The target is the quinol monooxygenase YgiN from Alphaproteobacteria, or possibly one domain of it. The site is a helical stretch of its surface with neighbouring strands, offering a mix of hydrophobic and acidic side chains.

Target sequence: MYAVCVKFEIAAGQMAAFLPLVRTNAAASVRDEVGCHRFDVLTDATKPGQVFLYELYDDCAAFDVHLTTPHFHVFDDATNAMIVGKHLDLWDTVTP

Starting design, an 83-residue minibinder: SEMAEVMLKILEKIYAFLERRKESGEYDEEEFREVERMLEEMMKPIREAYKEGDAEKFKEYLKVAPAIVKIREMIAEIRAANQ

Co-folded model of the target and the binder:
Amino acid sequence: MYAVCVKFEIAAGQMAAFLPLVRTNAAASVRDEVGCHRFDVLTDATKPGQVFLYELYDDCAAFDVHLTTPHFHVFDDATNAMIVGKHLDLWDTVTP
Amino acid sequence: SEMAEVMLKILEKIYAFLERRKESGEYDEEEFREVERMLEEMMKPIREAYKEGDAEKFKEYLKVAPAIVKIREMIAEIRAANQ
């Protein structure tokens, strides 16, 4: 399996708007993409303004499909101005 | 951009080539692997733009990604039919 880890830093005052959007994208990804097995949205009270995504795909090609989906584009378009920091970490091997 | 248009022209030719293979039934696994290598080289800058947060570059290159996904699906269909 292929893991995608995303760490967002969200602009001050934008978390309440950002969270429903990312949760909608996460649900649509698991529901509508055969190659998406997991899409977790993580927050922590000691890490204000931070959101972490843990995404699991069949492989890198399945992640490429995710990038073409309407639900990803809706999320990306709506949230781009809310994000002040983004770090992507990609893993080609997942051992349960 | 000019780069995205060049890539789309190449992908259009690859798609037409694969349509002919699908209809003729002619099967050559090395040709499909070569196409897959080309598609991977085209996808790399798209993922890199997304990773770096370059929204303008990502949106421009993402115009290419649907064609890449469609061609990968066609190769998978041809392989499945040849079993």

Every structure and every change in binding described here comes from computation, and none has been measured. Each round mutates the binder and compares the result with the reference, the best design so far.

## Round 1: M43Y

Binder Met43, in helix 2, rests against target Asp64. What does a tyrosine do there?

Predicted binding is reduced, and the starting design remains the reference. The variant cannot be placed reliably on the target, so its contacts are unknown. A rigid ring may fit this spot less easily than a flexible chain.

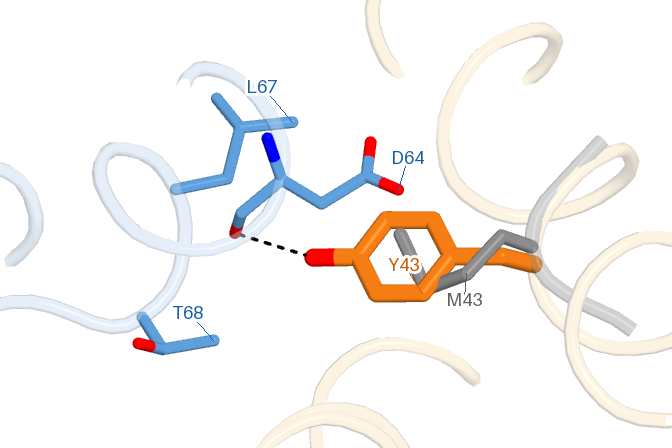
M43Y near target Asp64, Leu67 and Thr68; in close-ups the old side chain is gray, the new one orange and the target's residues blue. Dashes in these pictures mark polar contacts in a single prediction; the discussion ignores those that don't recur across predictions.

## Round 2: F58H and L62R

In binder helix 3, Phe58 lies against target Phe72, and Leu62 against target Leu67 and His73. How do histidine and arginine fare in their place?

The pair ranks worse and yields no dependable complex. Both mutations bring polar groups to a largely hydrophobic patch, a plausible cost, though their effects cannot be separated.

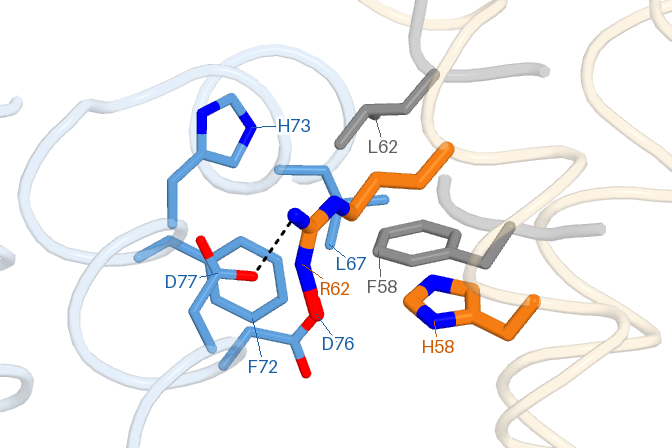
F58H and L62R with target Leu67, Phe72, His73, Asp76 and Asp77.

## Round 3: Y50E and V69I

Binder Tyr50, in helix 2, touches target Phe63, Leu67, Phe72, Lys86 and Leu88, with a backbone hydrogen bond to Lys86. Binder Val69, in helix 3, meets target Val65. What follows when they become glutamate and isoleucine?

Computed binding drops sharply, and the binder's placement becomes uncertain. A charge among hydrophobic side chains is the likelier cause, but the extra bulk at position 69 could contribute.

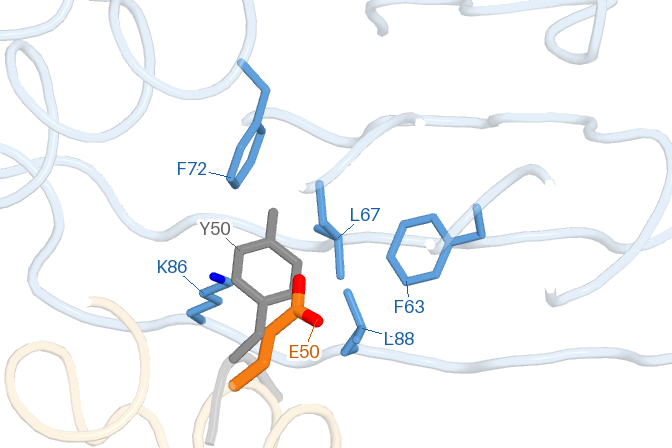
Y50E, laid onto the earlier design's pose, with target Phe63, Leu67, Phe72, Lys86 and Leu88.

## Round 4: M43R and Y50M

Binder Met43 sits by target Asp64, and binder Tyr50 in the hydrophobic pocket around target Phe72. What do arginine and methionine make of these places?

Predicted binding is essentially unchanged, so the reference stays. The binder shifts: its Arg43 touches target Cys60 and forms a salt bridge with Asp64, contacts that binder Arg47 gives up. Binder Met50 moves to target Leu90, and binder Tyr61 hydrogen bonds to target Asp64. Gains and losses appear to cancel in this different arrangement.

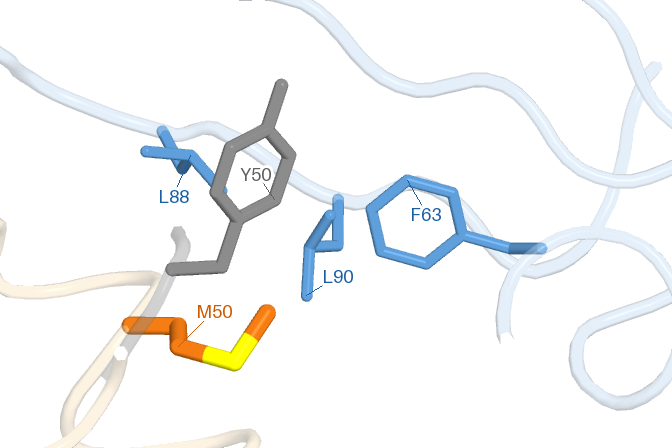
Y50M, with the old binder laid onto the new pose, beside target Phe63, Leu88 and Leu90.

## Round 5: Y50D

Binder Tyr50 lies among target Phe63, Leu67, Phe72 and Leu88, next to Lys86. What is the effect of aspartate alone?

Computed binding goes down, with no trustworthy model of the complex. A short, charged side chain probably leaves the pocket unfilled and is costly to strip of water.

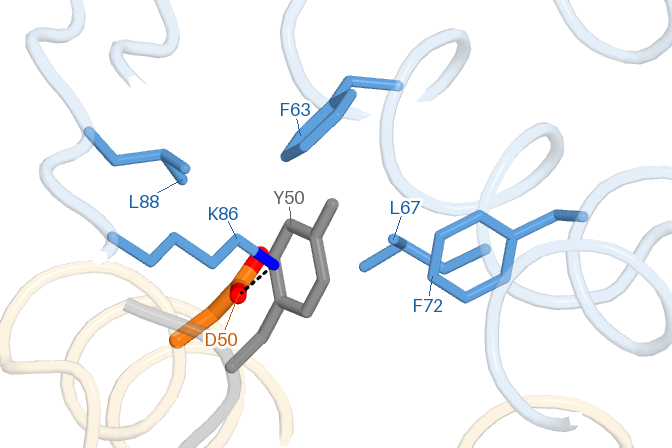
Y50D with target Phe63, Leu67, Phe72, Lys86 and Leu88.

## Round 6: K51G and A67F

Binder Lys51, in helix 2, leans on target Leu88, while binder Ala67, in helix 3, has no lasting target contact. What happens with glycine and phenylalanine?

Predicted binding is improved, and both mutations enter the reference. Gly51 only grazes target Lys86 and Leu88, and binder Phe67 still makes no consistent contact. Elsewhere, binder Arg47 gains target Phe63 and binder Arg72 gains target Ala61, while binder Leu62 leaves target Leu67. The benefit may be an indirect reseating, and neither mutation can claim it alone.

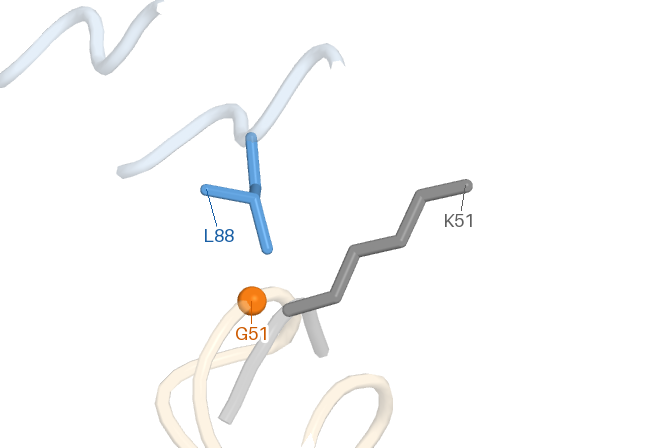
K51G beside target Leu88.

## Round 7: E40Q and F58Y

Binder Glu40, in helix 2, lies near the like charge of target Asp64, and binder Phe58 touches target Phe72. How does the design respond to glutamine and tyrosine?

It ranks far worse, and no reliable placement emerges. Removing a repulsion would ordinarily help, so the added hydroxyl may be unwelcome at position 58, or Glu40 may have a role its contacts do not reveal.

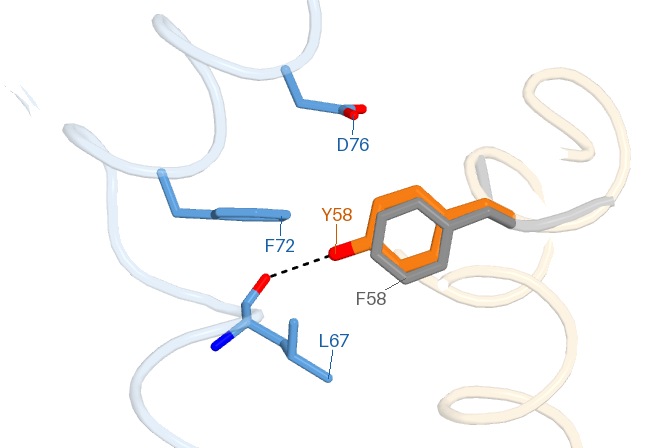
F58Y with target Leu67, Phe72 and Asp76.

## Round 8: E40R

Binder Glu40 shares the negative charge of nearby target Asp64. What does reversing its charge do?

The mutation is predicted to diminish binding greatly. Arg40 forms no persistent contact with the target, so no salt bridge replaces the repulsion. The contacts do not explain a loss this large.

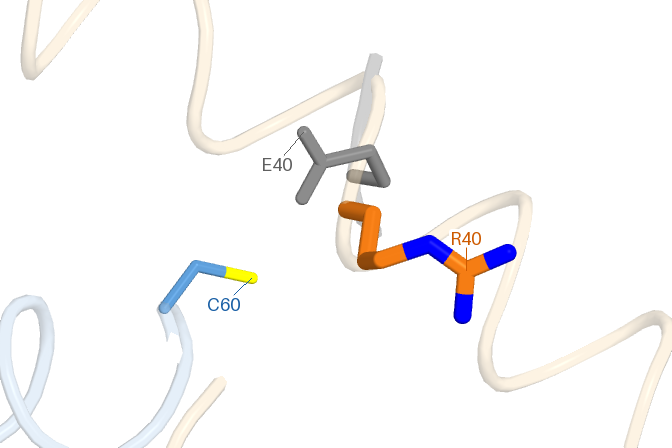
E40R near target Cys60.

## Round 9: F58L

Binder Phe58 meets target Phe72, ring to ring. How does leucine compare?

Predicted binding is reduced. Leu58 still touches target Phe72, and binder Ala55 and Leu62 gain target Asn80 and Leu67 respectively, but binder Arg47 loses target Phe63. Together with the histidine and tyrosine variants, this suggests that a fully nonpolar ring suits the position best.

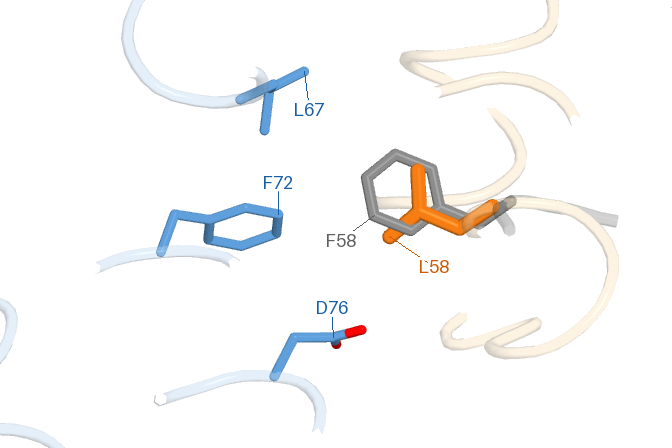
F58L with target Leu67, Phe72 and Asp76.

## Round 10: P66S

Binder Pro66, within helix 3, presses against target Thr68. What comes of serine here?

Computed binding goes up by a large margin, and P66S joins the reference. Ser66 only brushes target Thr68, while binder Phe58 now reaches target Leu67. Proline lacks the backbone hydrogen that a helix uses for bonding, so the gain probably comes from a more regular helix.

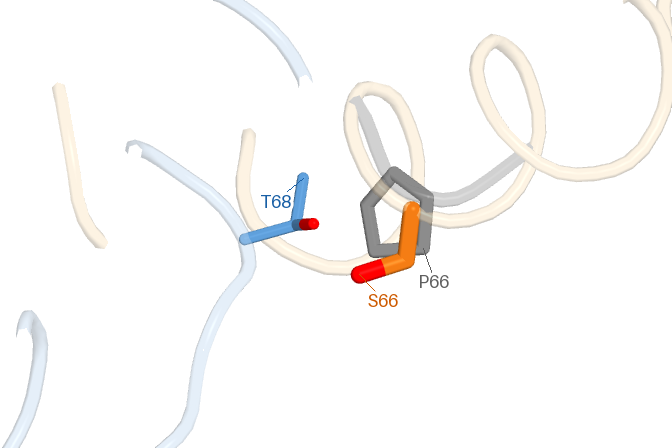
P66S beside target Thr68.

## Round 11: V69A

Binder Val69 sits against target Val65. What does shortening it to alanine do?

Predicted binding falls steeply. Ala69 scarcely reaches target Val65, and binder Arg47 loses target Cys60. This small hydrophobic contact seems to steady its end of the interface.

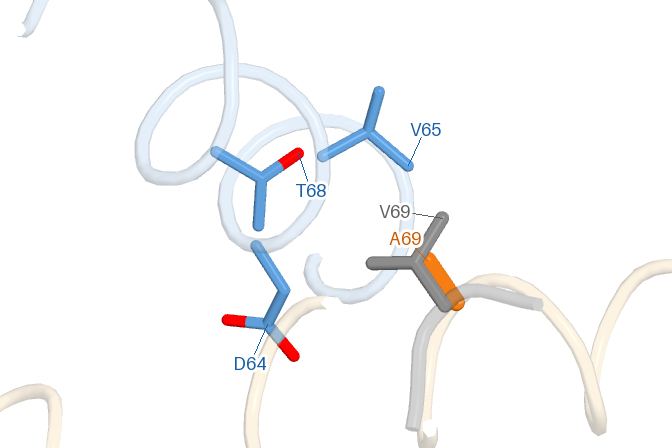
V69A with target Asp64, Val65 and Thr68.

## Round 12: Y50R and A65L

Binder Tyr50 occupies the hydrophobic pocket, and binder Ala65, in helix 3, just skims target Thr68. How do arginine and leucine fare?

The variant ranks far worse and has no dependable position on the target. Positive charge may suit the pocket no better than negative charge, although leucine could also crowd position 65.

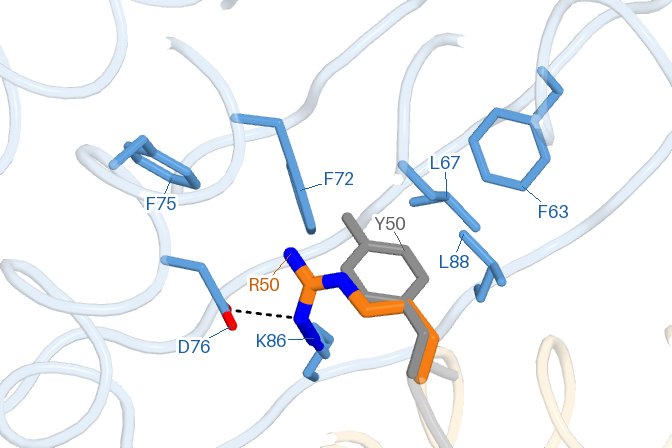
Y50R with target Phe63, Leu67, Phe72, Phe75, Asp76, Lys86 and Leu88.

## Round 13: M43L and S66K

Binder Met43 touches target Asp64, and binder Ser66 lightly meets target Thr68. What changes with leucine and lysine?

Computed binding is much lower. Yet Leu43 keeps the contact with target Asp64, and Lys66 lies more fully against target Thr68. The contacts offer no explanation, and either mutation could be responsible.

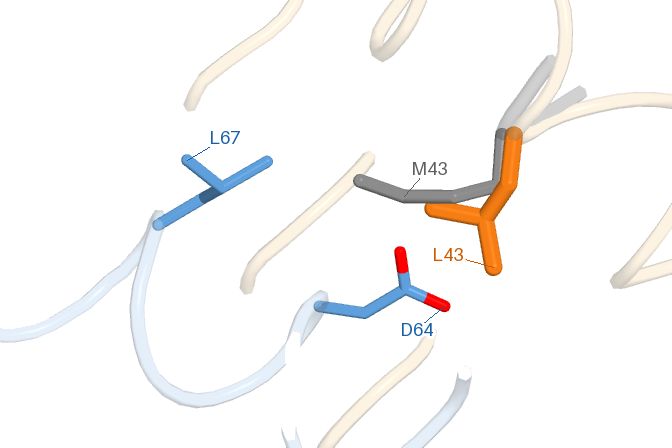
M43L with target Asp64 and Leu67.

## Round 14: R47H and K59M

Binder Arg47, in helix 2, touches target Cys60 and forms a salt bridge with Asp64. Binder Lys59, in helix 3, forms another with target Asp77. What happens with histidine and methionine?

Predicted binding stays about level, and neither mutation is kept. His47 touches target Phe63 and hydrogen bonds to Asp64, while Met59 has no stable contact. Binder Glu40 is no longer close to target Asp64. The salt bridges may be worth little, or these other changes may offset their loss.

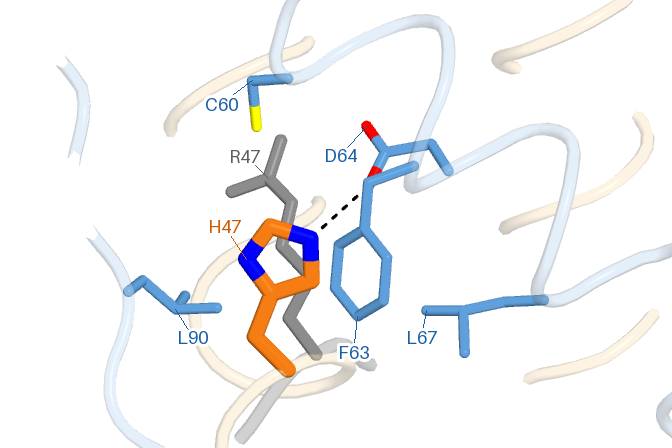
R47H with target Cys60, Phe63, Asp64, Leu67 and Leu90.

## Round 15: Y50W

Binder Tyr50 contacts target Phe63, Leu67, Phe72, Lys86 and Leu88. What does tryptophan do in this pocket?

It is predicted to boost binding and becomes part of the reference. Trp50 gives up target Phe63 and Leu67 but keeps the rest, including the backbone hydrogen bond to Lys86. It also reaches target Val6 and hydrogen bonds to Asp76. The larger ring and its NH donor probably outweigh the losses, which include binder Arg47's contact with target Cys60 and binder Phe58's with target Leu67.

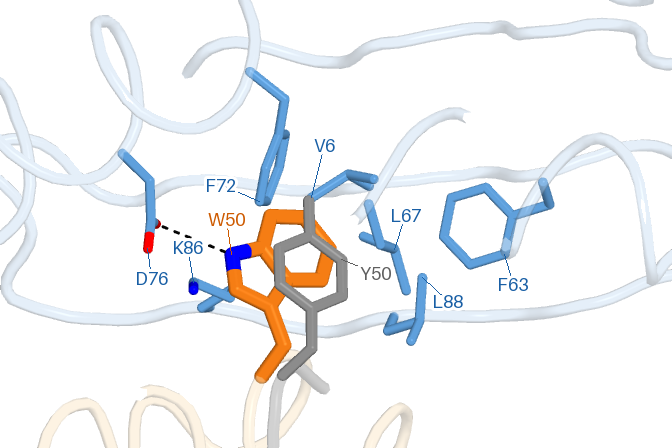
Y50W with target Val6, Phe63, Leu67, Phe72, Asp76, Lys86 and Leu88.

## Round 16: M43H and A65Y

Binder Met43 rests on target Asp64, and binder Ala65 is just within reach of target Thr68. What is the effect of histidine and tyrosine?

Predicted binding is strongly reduced, and the complex cannot be modelled with confidence. Either ring might crowd the target's helix, echoing the losses with tyrosine at 43 and with the pair that included leucine at 65.

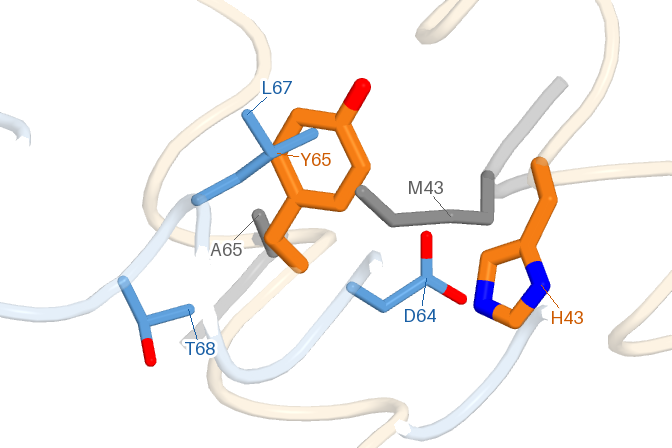
M43H and A65Y with target Asp64, Leu67 and Thr68.

## Round 17: G53E

Binder Gly53, in the loop between helices 2 and 3, grazes target Lys86. How does glutamate fare there?

The design ranks far worse. Glu53 finds no lasting partner and other contacts rearrange, with binder Phe58 losing target His73 and binder Arg72 losing target Ala61, despite some gains elsewhere. The turn may need a backbone shape that glycine adopts most easily.

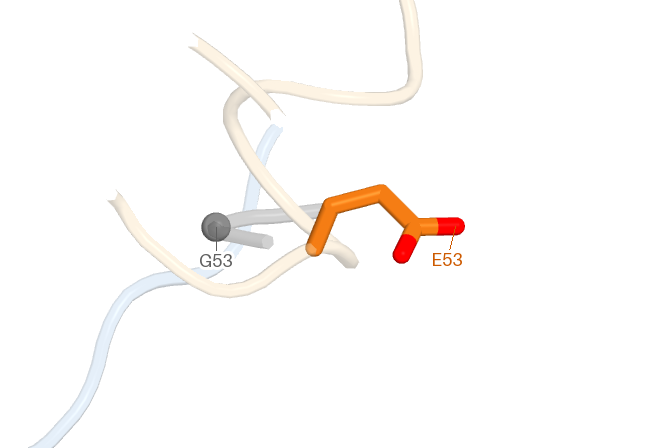
G53E, with the old binder laid onto the new pose and no target residue close enough to be drawn.

## Round 18: A55Q and S66Q

In binder helix 3, Ala55 makes slight contact with target Asn80, as Ser66 does with target Thr68. What does glutamine do at both positions?

Computed binding goes up, and the pair is carried forward. Gln55 lies against target Asn80 and hydrogen bonds to it and to Asp76, while Gln66 settles on target Thr68. Binder Arg47 regains target Cys60, and both it and binder Trp50 touch target Leu67. Neutral amides plausibly suit these polar edges, though the credit cannot be divided.

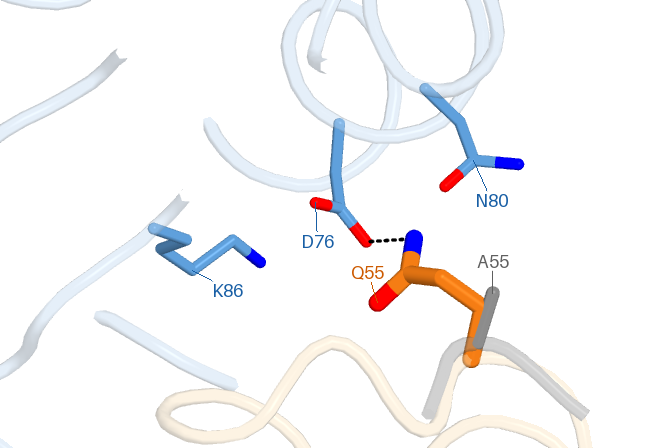
A55Q with target Asp76, Asn80 and Lys86.

## Round 19: W50Y and Q55S

Binder Trp50 spans the pocket from target Val6 to Leu67, and it and binder Gln55 both hydrogen bond to target Asp76, with Gln55 also bonding to Asn80. How do tyrosine and serine compare?

The variant ranks worse, so the reference stands. Ser55 keeps the glutamine's contacts, whereas Tyr50 regains target Phe63 but loses Val6 and the bond to Asp76. Binder Arg47 also loses target Leu67, and binder Lys59 its hydrogen bond to target His73. Given round 15, the smaller ring is the likelier cause.

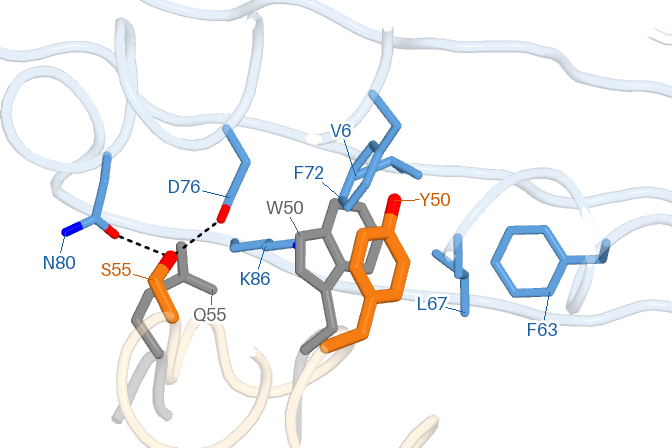
W50Y and Q55S with target Val6, Phe63, Leu67, Phe72, Asp76, Asn80 and Lys86.

## What this target wants

The best design comes from round 18 and carries Y50W, K51G, A55Q, P66Q and A67F. It ranks far better than the start, and its interface is predicted with confidence.

Final sequence: SEMAEVMLKILEKIYAFLERRKESGEYDEEEFREVERMLEEMMKPIREAWGEGDQEKFKEYLKVAQFIVKIREMIAEIRAANQ

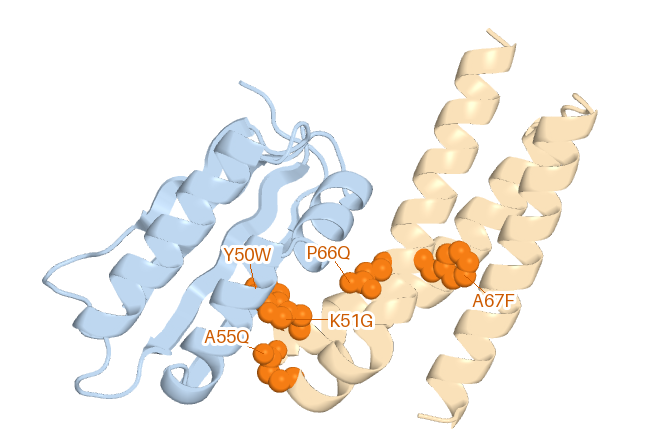
The whole final complex, with the target pale blue, the binder pale orange and side chains that differ from the start as orange spheres.

The predictions favor a hydrophobic centre on binder helices 2 and 3. Position 50 does best with tryptophan, which fills the pocket of target Val6, Leu67, Phe72 and Leu88 while bonding to Asp76 and Lys86. Position 58 prefers phenylalanine against target Phe72, supported by binder Leu62 on target His73. Position 69 needs more bulk than alanine against target Val65, and valine serves.

Around this centre, the models favor neutral polar residues: a hydrogen-bonding side chain at binder position 55 for target Asp76 and Asn80, and serine or glutamine in place of proline at 66. Binder Arg47 and Arg72 pair with target Asp64, and binder Lys59 with target Asp76 and Asp77, although the bridges at 47 and 59 could be given up together at little predicted cost.

The predictions argue against charge at binder position 50, polar rings at 58 and glutamate in place of the loop's Gly53. With less certainty, they discourage rings at 43 and bulk at 65. They also favor keeping binder Glu40, even though it lies near a like charge on the target.